# Designing a minibinder against a carboxypeptidase regulatory-like domain

Target, a carboxypeptidase regulatory-like domain-containing protein from Pirellulaceae: MRYYSIVALLGLVALTGCGADTKSGEVKVQGTVSIDGQPVPTGSISFVAVDKSTPTGGGVIKEGNFTGYTMQGEKKVLIVGNKIVGQVKLYDTPDSGMRDKYESIVPPVYNAVQLTPLTVTIDGPRDDLSFELDSKAK

Starting minibinder, 75 residues: MESKFYDKLREFLKKNPSDSTIYELAQQYHFYLKNGFFDYASIIFDAITSKFSSDEIDRFMDILDDIFEEYRKSQ

Modelled complex:
Amino acid sequence: MRYYSIVALLGLVALTGCGADTKSGEVKVQGTVSIDGQPVPTGSISFVAVDKSTPTGGGVIKEGNFTGYTMQGEKKVLIVGNKIVGQVKLYDTPDSGMRDKYESIVPPVYNAVQLTPLTVTIDGPRDDLSFELDSKAK
Amino acid sequence: MESKFYDKLREFLKKNPSDSTIYELAQQYHFYLKNGFFDYASIIFDAITSKFSSDEIDRFMDILDDIFEEYRKSQ
Repeated sequence: MRYYSIVALLGLVALTGCGADTKSGEVKVQGTVSIDGQPVPTGSISFVAVDKSTPTGGGVIKEGNFTGYTMQGEKKVLIVGNKIVGQVKLYDTPDSGMRDKYESIVPPVYNAVQLTPLTVTIDGPRDDLSFELDSKAK
Repeated sequence: MESKFYDKLREFLKKNPSDSTIYELAQQYHFYLKNGFFDYASIIFDAITSKFSSDEIDRFMDILDDIFEEYRKSQ
């Protein structure tokens, strides 16, 4: 009977789980972003290593929810966000179609790495993050 | 280099973007974020949200989600 490959397969399988703490690199993070208690409709979130040891992670914000990917560690968090405020012409022509007009709703301090008050420690996958922004932040 | 960035962005904003054009913008946004060029990333994001239709913005966001996920898998 040919079971010689079983021994080789068991040897390979037994080693795959022991060093997993360094294999993934980035972990998945999820949560919410609101400003003055209102969900940020459209935006982007960034996770910047405080010690500059790892590349910036990030993700998109949709309807106040985000999914992102980042290396573990202490992070400064940057956020940009917009909302629909009206309609404008898609092209500068008389018969142009219309599009939604977006305006920034997140103060500039939240997108400045030296000024952002937002920090988080990422020590594994997270789905419980919550960032509450103040429209009057300076 | 800054001149080429603005020239290329202006070209993307002149016409209805194809999926490949939206993909390239999302790739550039991700590149600037990863390398700490947050001003350029913000300019791309603001340009897309001020010039694209809601459907085109949704496609950009979906593509950017995929780019972040694929980057994680490649590390």

The site is mostly a face of β-strands, where target G43, G58 and G59 leave backbone exposed among T42, V60, Y69 and V80. Charged target residues, including E26, K62, R99 and D100, also take part. The binder meets this surface with helices 2, 3 and 4.

All interfaces here are computer-generated models, and the effects on binding are predicted from them, not measured. Each variant is made from and compared with the baseline, the best design up to that point.

## Variant 1: D39E

D39E is expected to reduce affinity. Binder D39, in helix 3, has no consistent contact with the target, and glutamate keeps its charge while adding one methylene. The variant cannot be placed reliably on the target, and the contacts do not explain why.

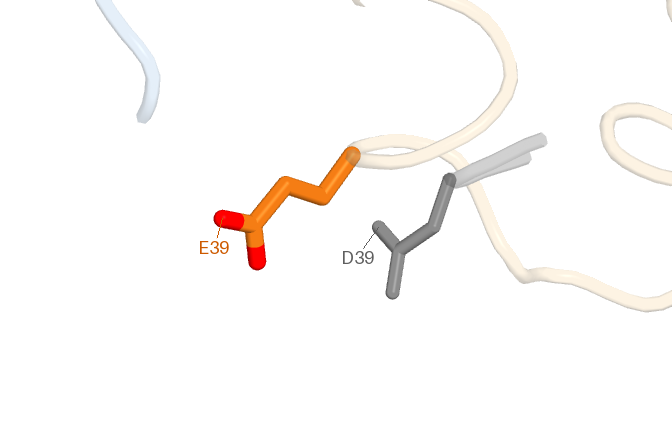
D39E, with the old side chain in gray and the new in orange; target residues, blue when present, are too distant to appear. Here and below, any dashes link polar atoms that lie close in one sampled model; a bond that most other predictions lack is treated as absent in the text.

## Variant 2: M61Q

A large reduction in affinity is expected from M61Q. Binder M61, in helix 4, rests against target T42 and V60. Glutamine has a similar reach but ends in a polar amide, probably a poor match for their methyl groups. No dependable binding arrangement emerges.

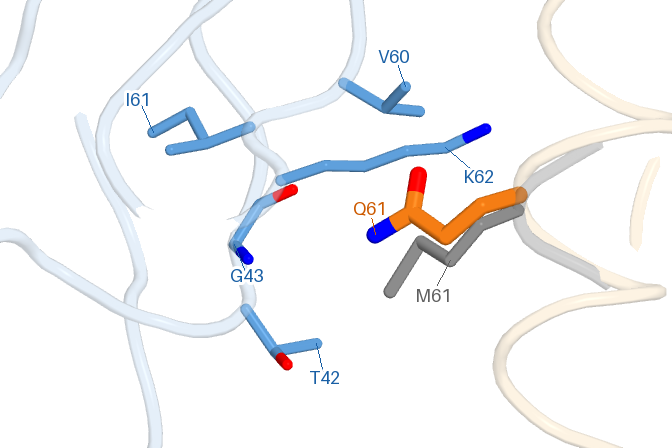
M61Q laid onto the earlier design's pose, near target T42, V60 and K62.

## Variant 3: L33Y

With L33Y, affinity is expected to fall. Binder L33, in helix 2, only grazes target S44, S46 and T56. Light contact need not mean spare room, and a rigid aromatic ring may crowd the strands, although the variant's placement is uncertain.

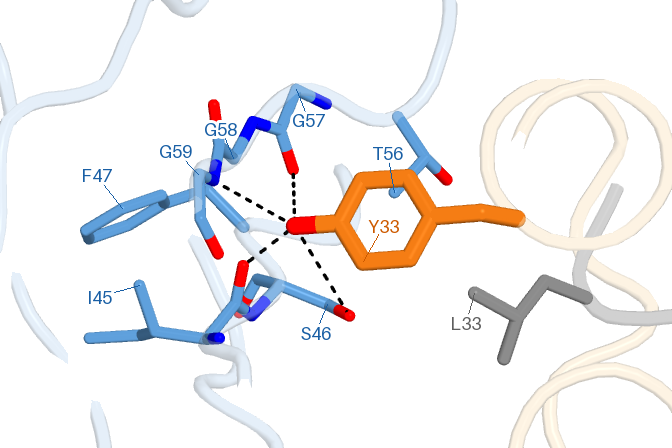
L33Y beside target S46, F47 and the stretch from T56 to G59.

## Variant 4: L33E

Glutamate at the same position is expected to reduce affinity sharply. The model gives no reliable complex, but L33E may put a charge where the target partly shields it from water, with no compensating positive partner.

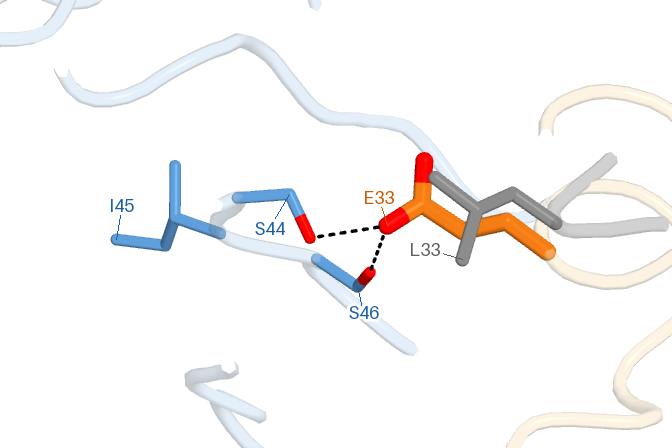
L33E with target S44, I45 and S46.

## Variant 5: I57R

I57R is predicted to reduce affinity greatly. Binder I57, in helix 4, lies against target Y102. A long, charged arginine probably cannot reproduce the compact hydrophobic fit of isoleucine, and how this variant would sit is unresolved.

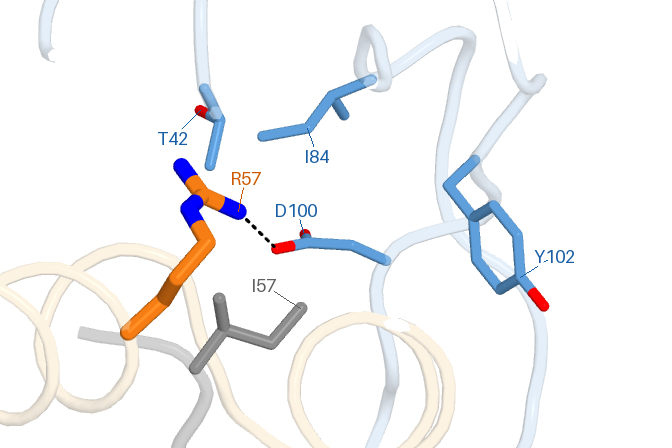
I57R among target T42, I84, D100 and Y102.

## Variant 6: D65Y

Reduced affinity is expected for D65Y. Binder D65, in helix 4, touches target V60 and forms a salt bridge with target K62. Neutral tyrosine cannot keep that charge pair, a plausible cause, though its own contacts cannot be assigned with confidence.

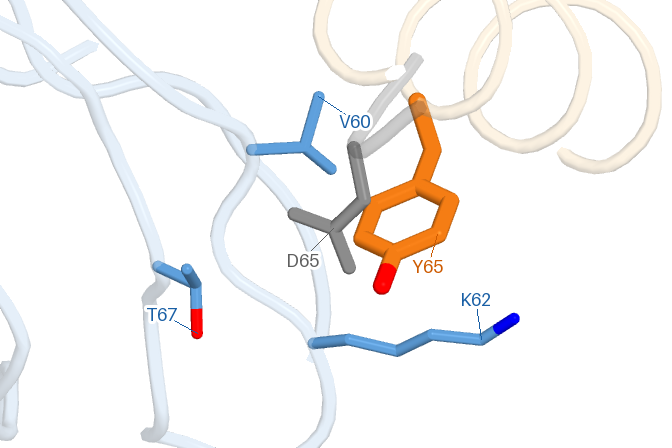
D65Y near target V60, K62 and T67.

## Variant 7: D46N

D46N is expected to enhance affinity, and it enters the baseline. Binder D46, in helix 3, brushes target N82, while the new asparagine lightly touches both V80 and N82. Binder T49 loses its hydrogen bond to target N82, so the contacts show no obvious gain. A neutral amide may simply cost less than a carboxylate to bring near a valine.

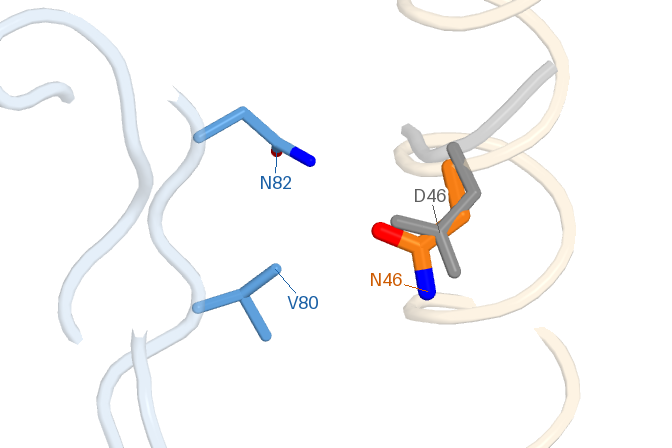
D46N beside target V80 and N82.

## Variant 8: E69D

Against the D46N baseline, E69D is expected to reduce affinity. Binder E69, in helix 4, leans on target Y69, and aspartate keeps that contact while adding a hydrogen bond. Binder N46 also gains a hydrogen bond to target N82, but binder R72 loses one to the backbone of target E26. That loss may outweigh both gains.

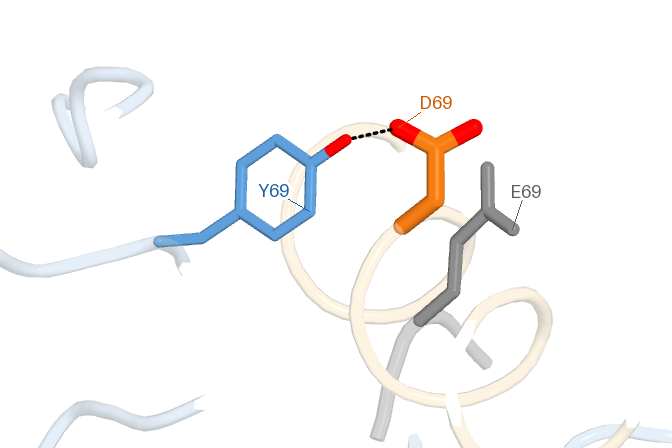
Binder change E69D next to target Y69.

## Variant 9: L64R

Expected affinity drops steeply with L64R. Binder L64, in helix 4, shares target V60 with binder M61. Arginine probably brings too much length and charge into this nonpolar contact, and the variant finds no convincing fit.

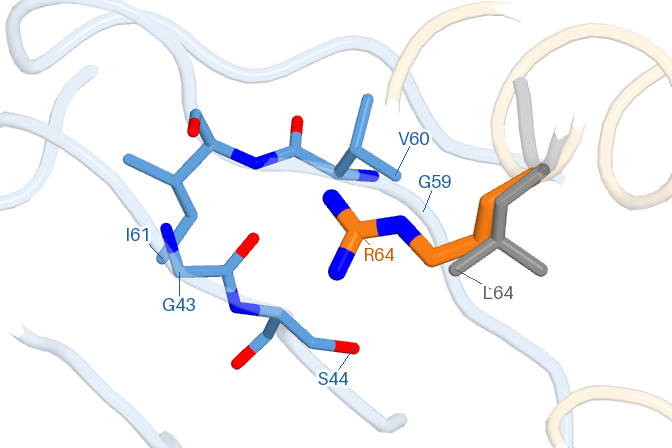
L64R laid onto the earlier design's pose, near target G43, G59 and V60.

## Variant 10: Y71R

Y71R is expected to reduce affinity. Binder Y71, late in helix 4, lies against target E26, whereas arginine only skims K23 and E26 and forms no salt bridge. Binder N46 gains a hydrogen bond to target N82, but binder F68 loses contact with target Y69, and binder R72 loses its bond to the E26 backbone. The tyrosine may help seat this end of the helix.

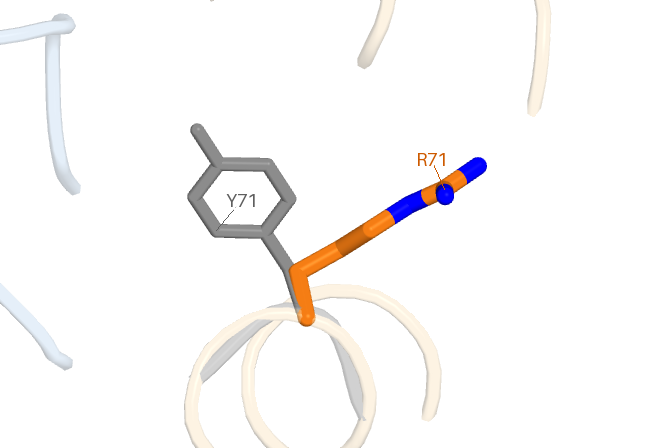
Y71R with the old binder laid onto the new pose and no target residue close enough to draw.

## Variant 11: L33Y

On the D46N baseline, L33Y is expected to reduce affinity severely. Binder L33 now sits firmly against target S46 and T56, while the tyrosine variant again has no trustworthy placement. The closer fit may leave even less room for a ring.

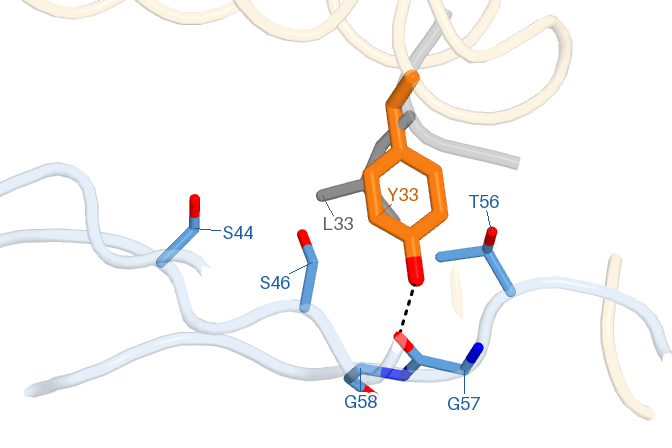
L33Y with target S44, S46, T56, G57 and G58.

## Variant 12: E24A

The prediction for E24A is reduced affinity. Neither glutamate nor alanine at this helix 2 position keeps a contact with the target, so the interface offers no direct explanation. An effect on the binder's own fold or charge is possible.

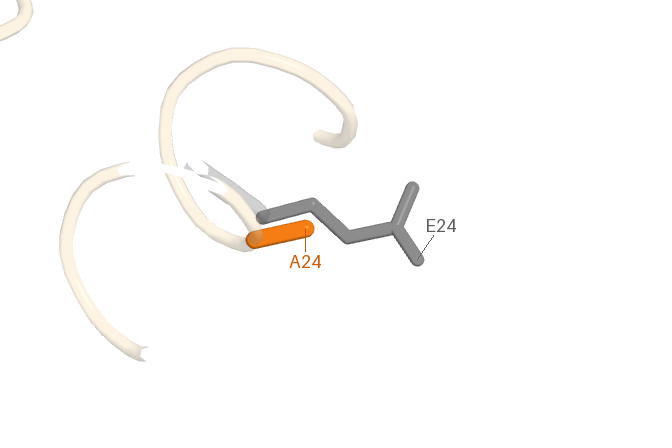
E24A, with no target residue near enough to show.

## Variant 13: F68M

F68M carries a large expected loss of affinity. Binder F68, in helix 4, covers target G58 and G59 and meets Y69. Glycines leave a flat backbone surface suited to an aromatic ring, which flexible methionine probably covers less well. The variant's position on the target remains uncertain.

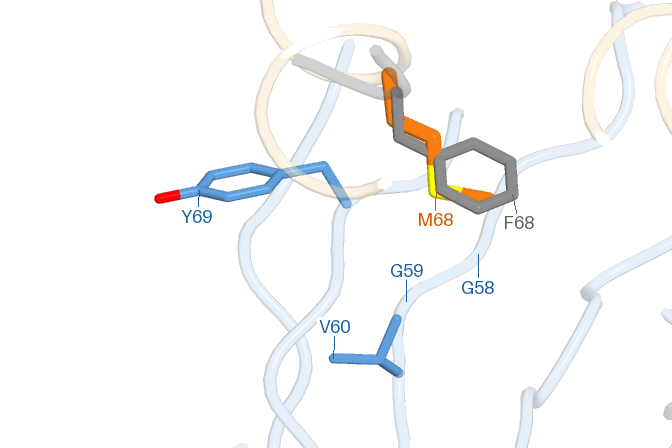
F68M near target G58, G59, V60 and Y69.

## Variant 14: S42P

Enhanced affinity is expected from S42P, which joins D46N in the baseline. Binder S42, in helix 3, makes only glancing contact with target V80 and N111, whereas proline settles against V80. Binder N46 gains a hydrogen bond to target N82, while binder D65 loses its contact with target V60. Proline often disrupts helices, but here its nonpolar ring appears to repay any such cost.

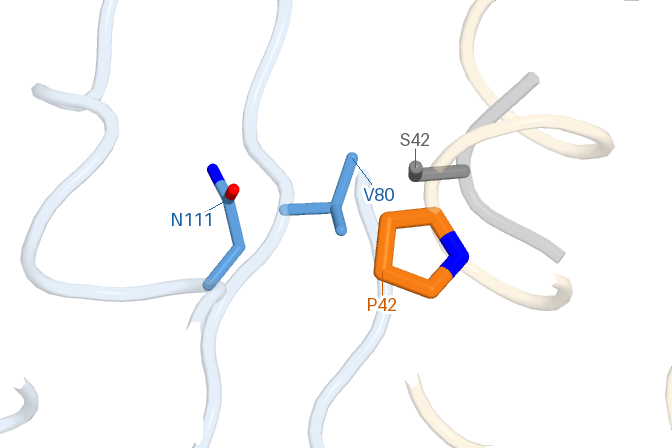
S42P beside target V80 and N111.

## Variant 15: F38E

F38E is expected to enhance affinity greatly and is carried forward with D46N and S42P. Before the change, binder F38, in helix 3, contacts target V48 and V113. Glutamate keeps the V48 contact and both rests against and hydrogen-bonds to target T56. Neighboring binder D39 gains a hydrogen bond to the backbone of target V113. This loop-bordered spot seems to suit a side chain with a nonpolar stem and a polar tip.

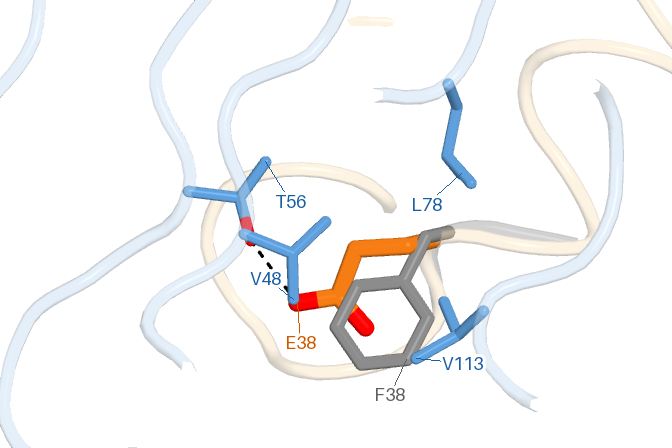
F38E among target V48, T56, L78 and V113.

## Variant 16: S53T

S53T is expected to leave affinity about the same, so the baseline stands. Binder S53, in a loop, brushes target R99, and threonine adds only a faint touch on target L90. The extra methyl probably buries too little surface to matter.

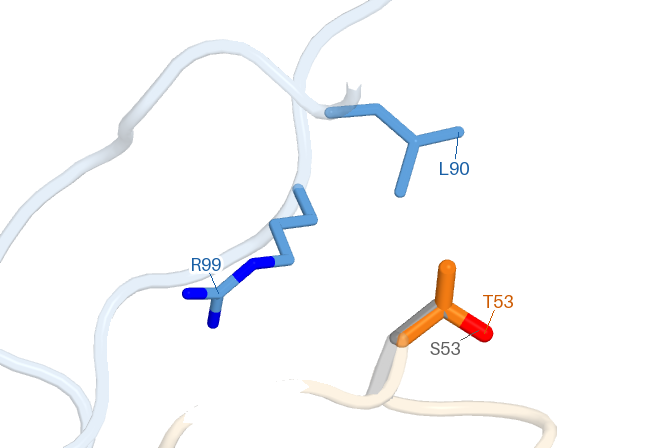
S53T near target L90 and R99.

## Variant 17: L64A

Shortening binder L64 to alanine is expected to reduce affinity. Leucine fits against target V60, which alanine scarcely reaches. Together with L64R, this suggests that the position needs both nonpolar character and adequate size.

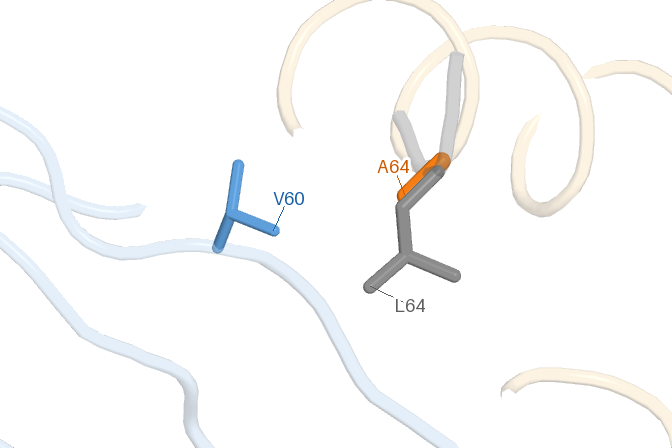
L64A opposite target V60.

## The final design

The best design combines F38E, S42P and D46N. Its interface is modelled with confidence, and its expected affinity is far higher than that of the starting design.

Final sequence: MESKFYDKLREFLKKNPSDSTIYELAQQYHFYLKNGFEDYAPIIFNAITSKFSSDEIDRFMDILDDIFEEYRKSQ

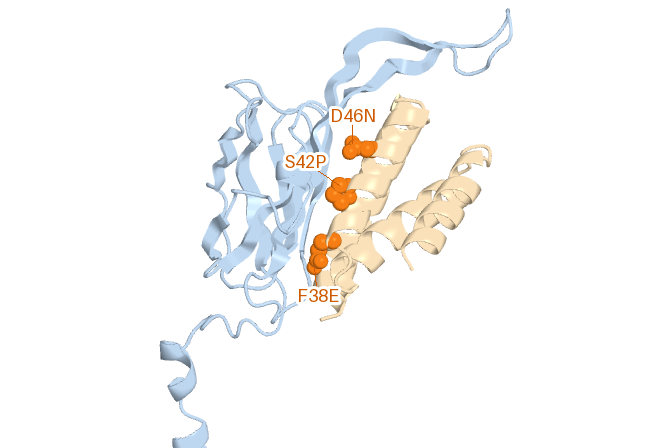
The final complex, with the target in pale blue, the binder in pale orange and the side chains changed by F38E, S42P and D46N as orange spheres.

## What this target wants from a binder

The predictions favor a nonpolar face on binder helix 4: I57 against target Y102, M61 and L64 around target V60, and aromatic F68 over target G58 and G59. Binder F45 and Y29, both untested, add packing around target G43 and a hydrogen bond to S44, respectively. Binder D62 and D65 pair with target K62, and binder K34 with target E26.

Along helix 3, the models prefer a hydrogen-bonding glutamate at binder position 38 near target T56, a compact proline at 42 against target V80, and a neutral amide at 46 beside target N82.

They disfavor arginine at binder positions 57 and 64, glutamine at 61, alanine at 64, and methionine at 68. Leucine suits position 33 better than a bulky ring or an acid. Binder D65, E69 and Y71 fare better than the replacements tried, as do E24 and D39, so a lack of steady target contact does not make a position free to change.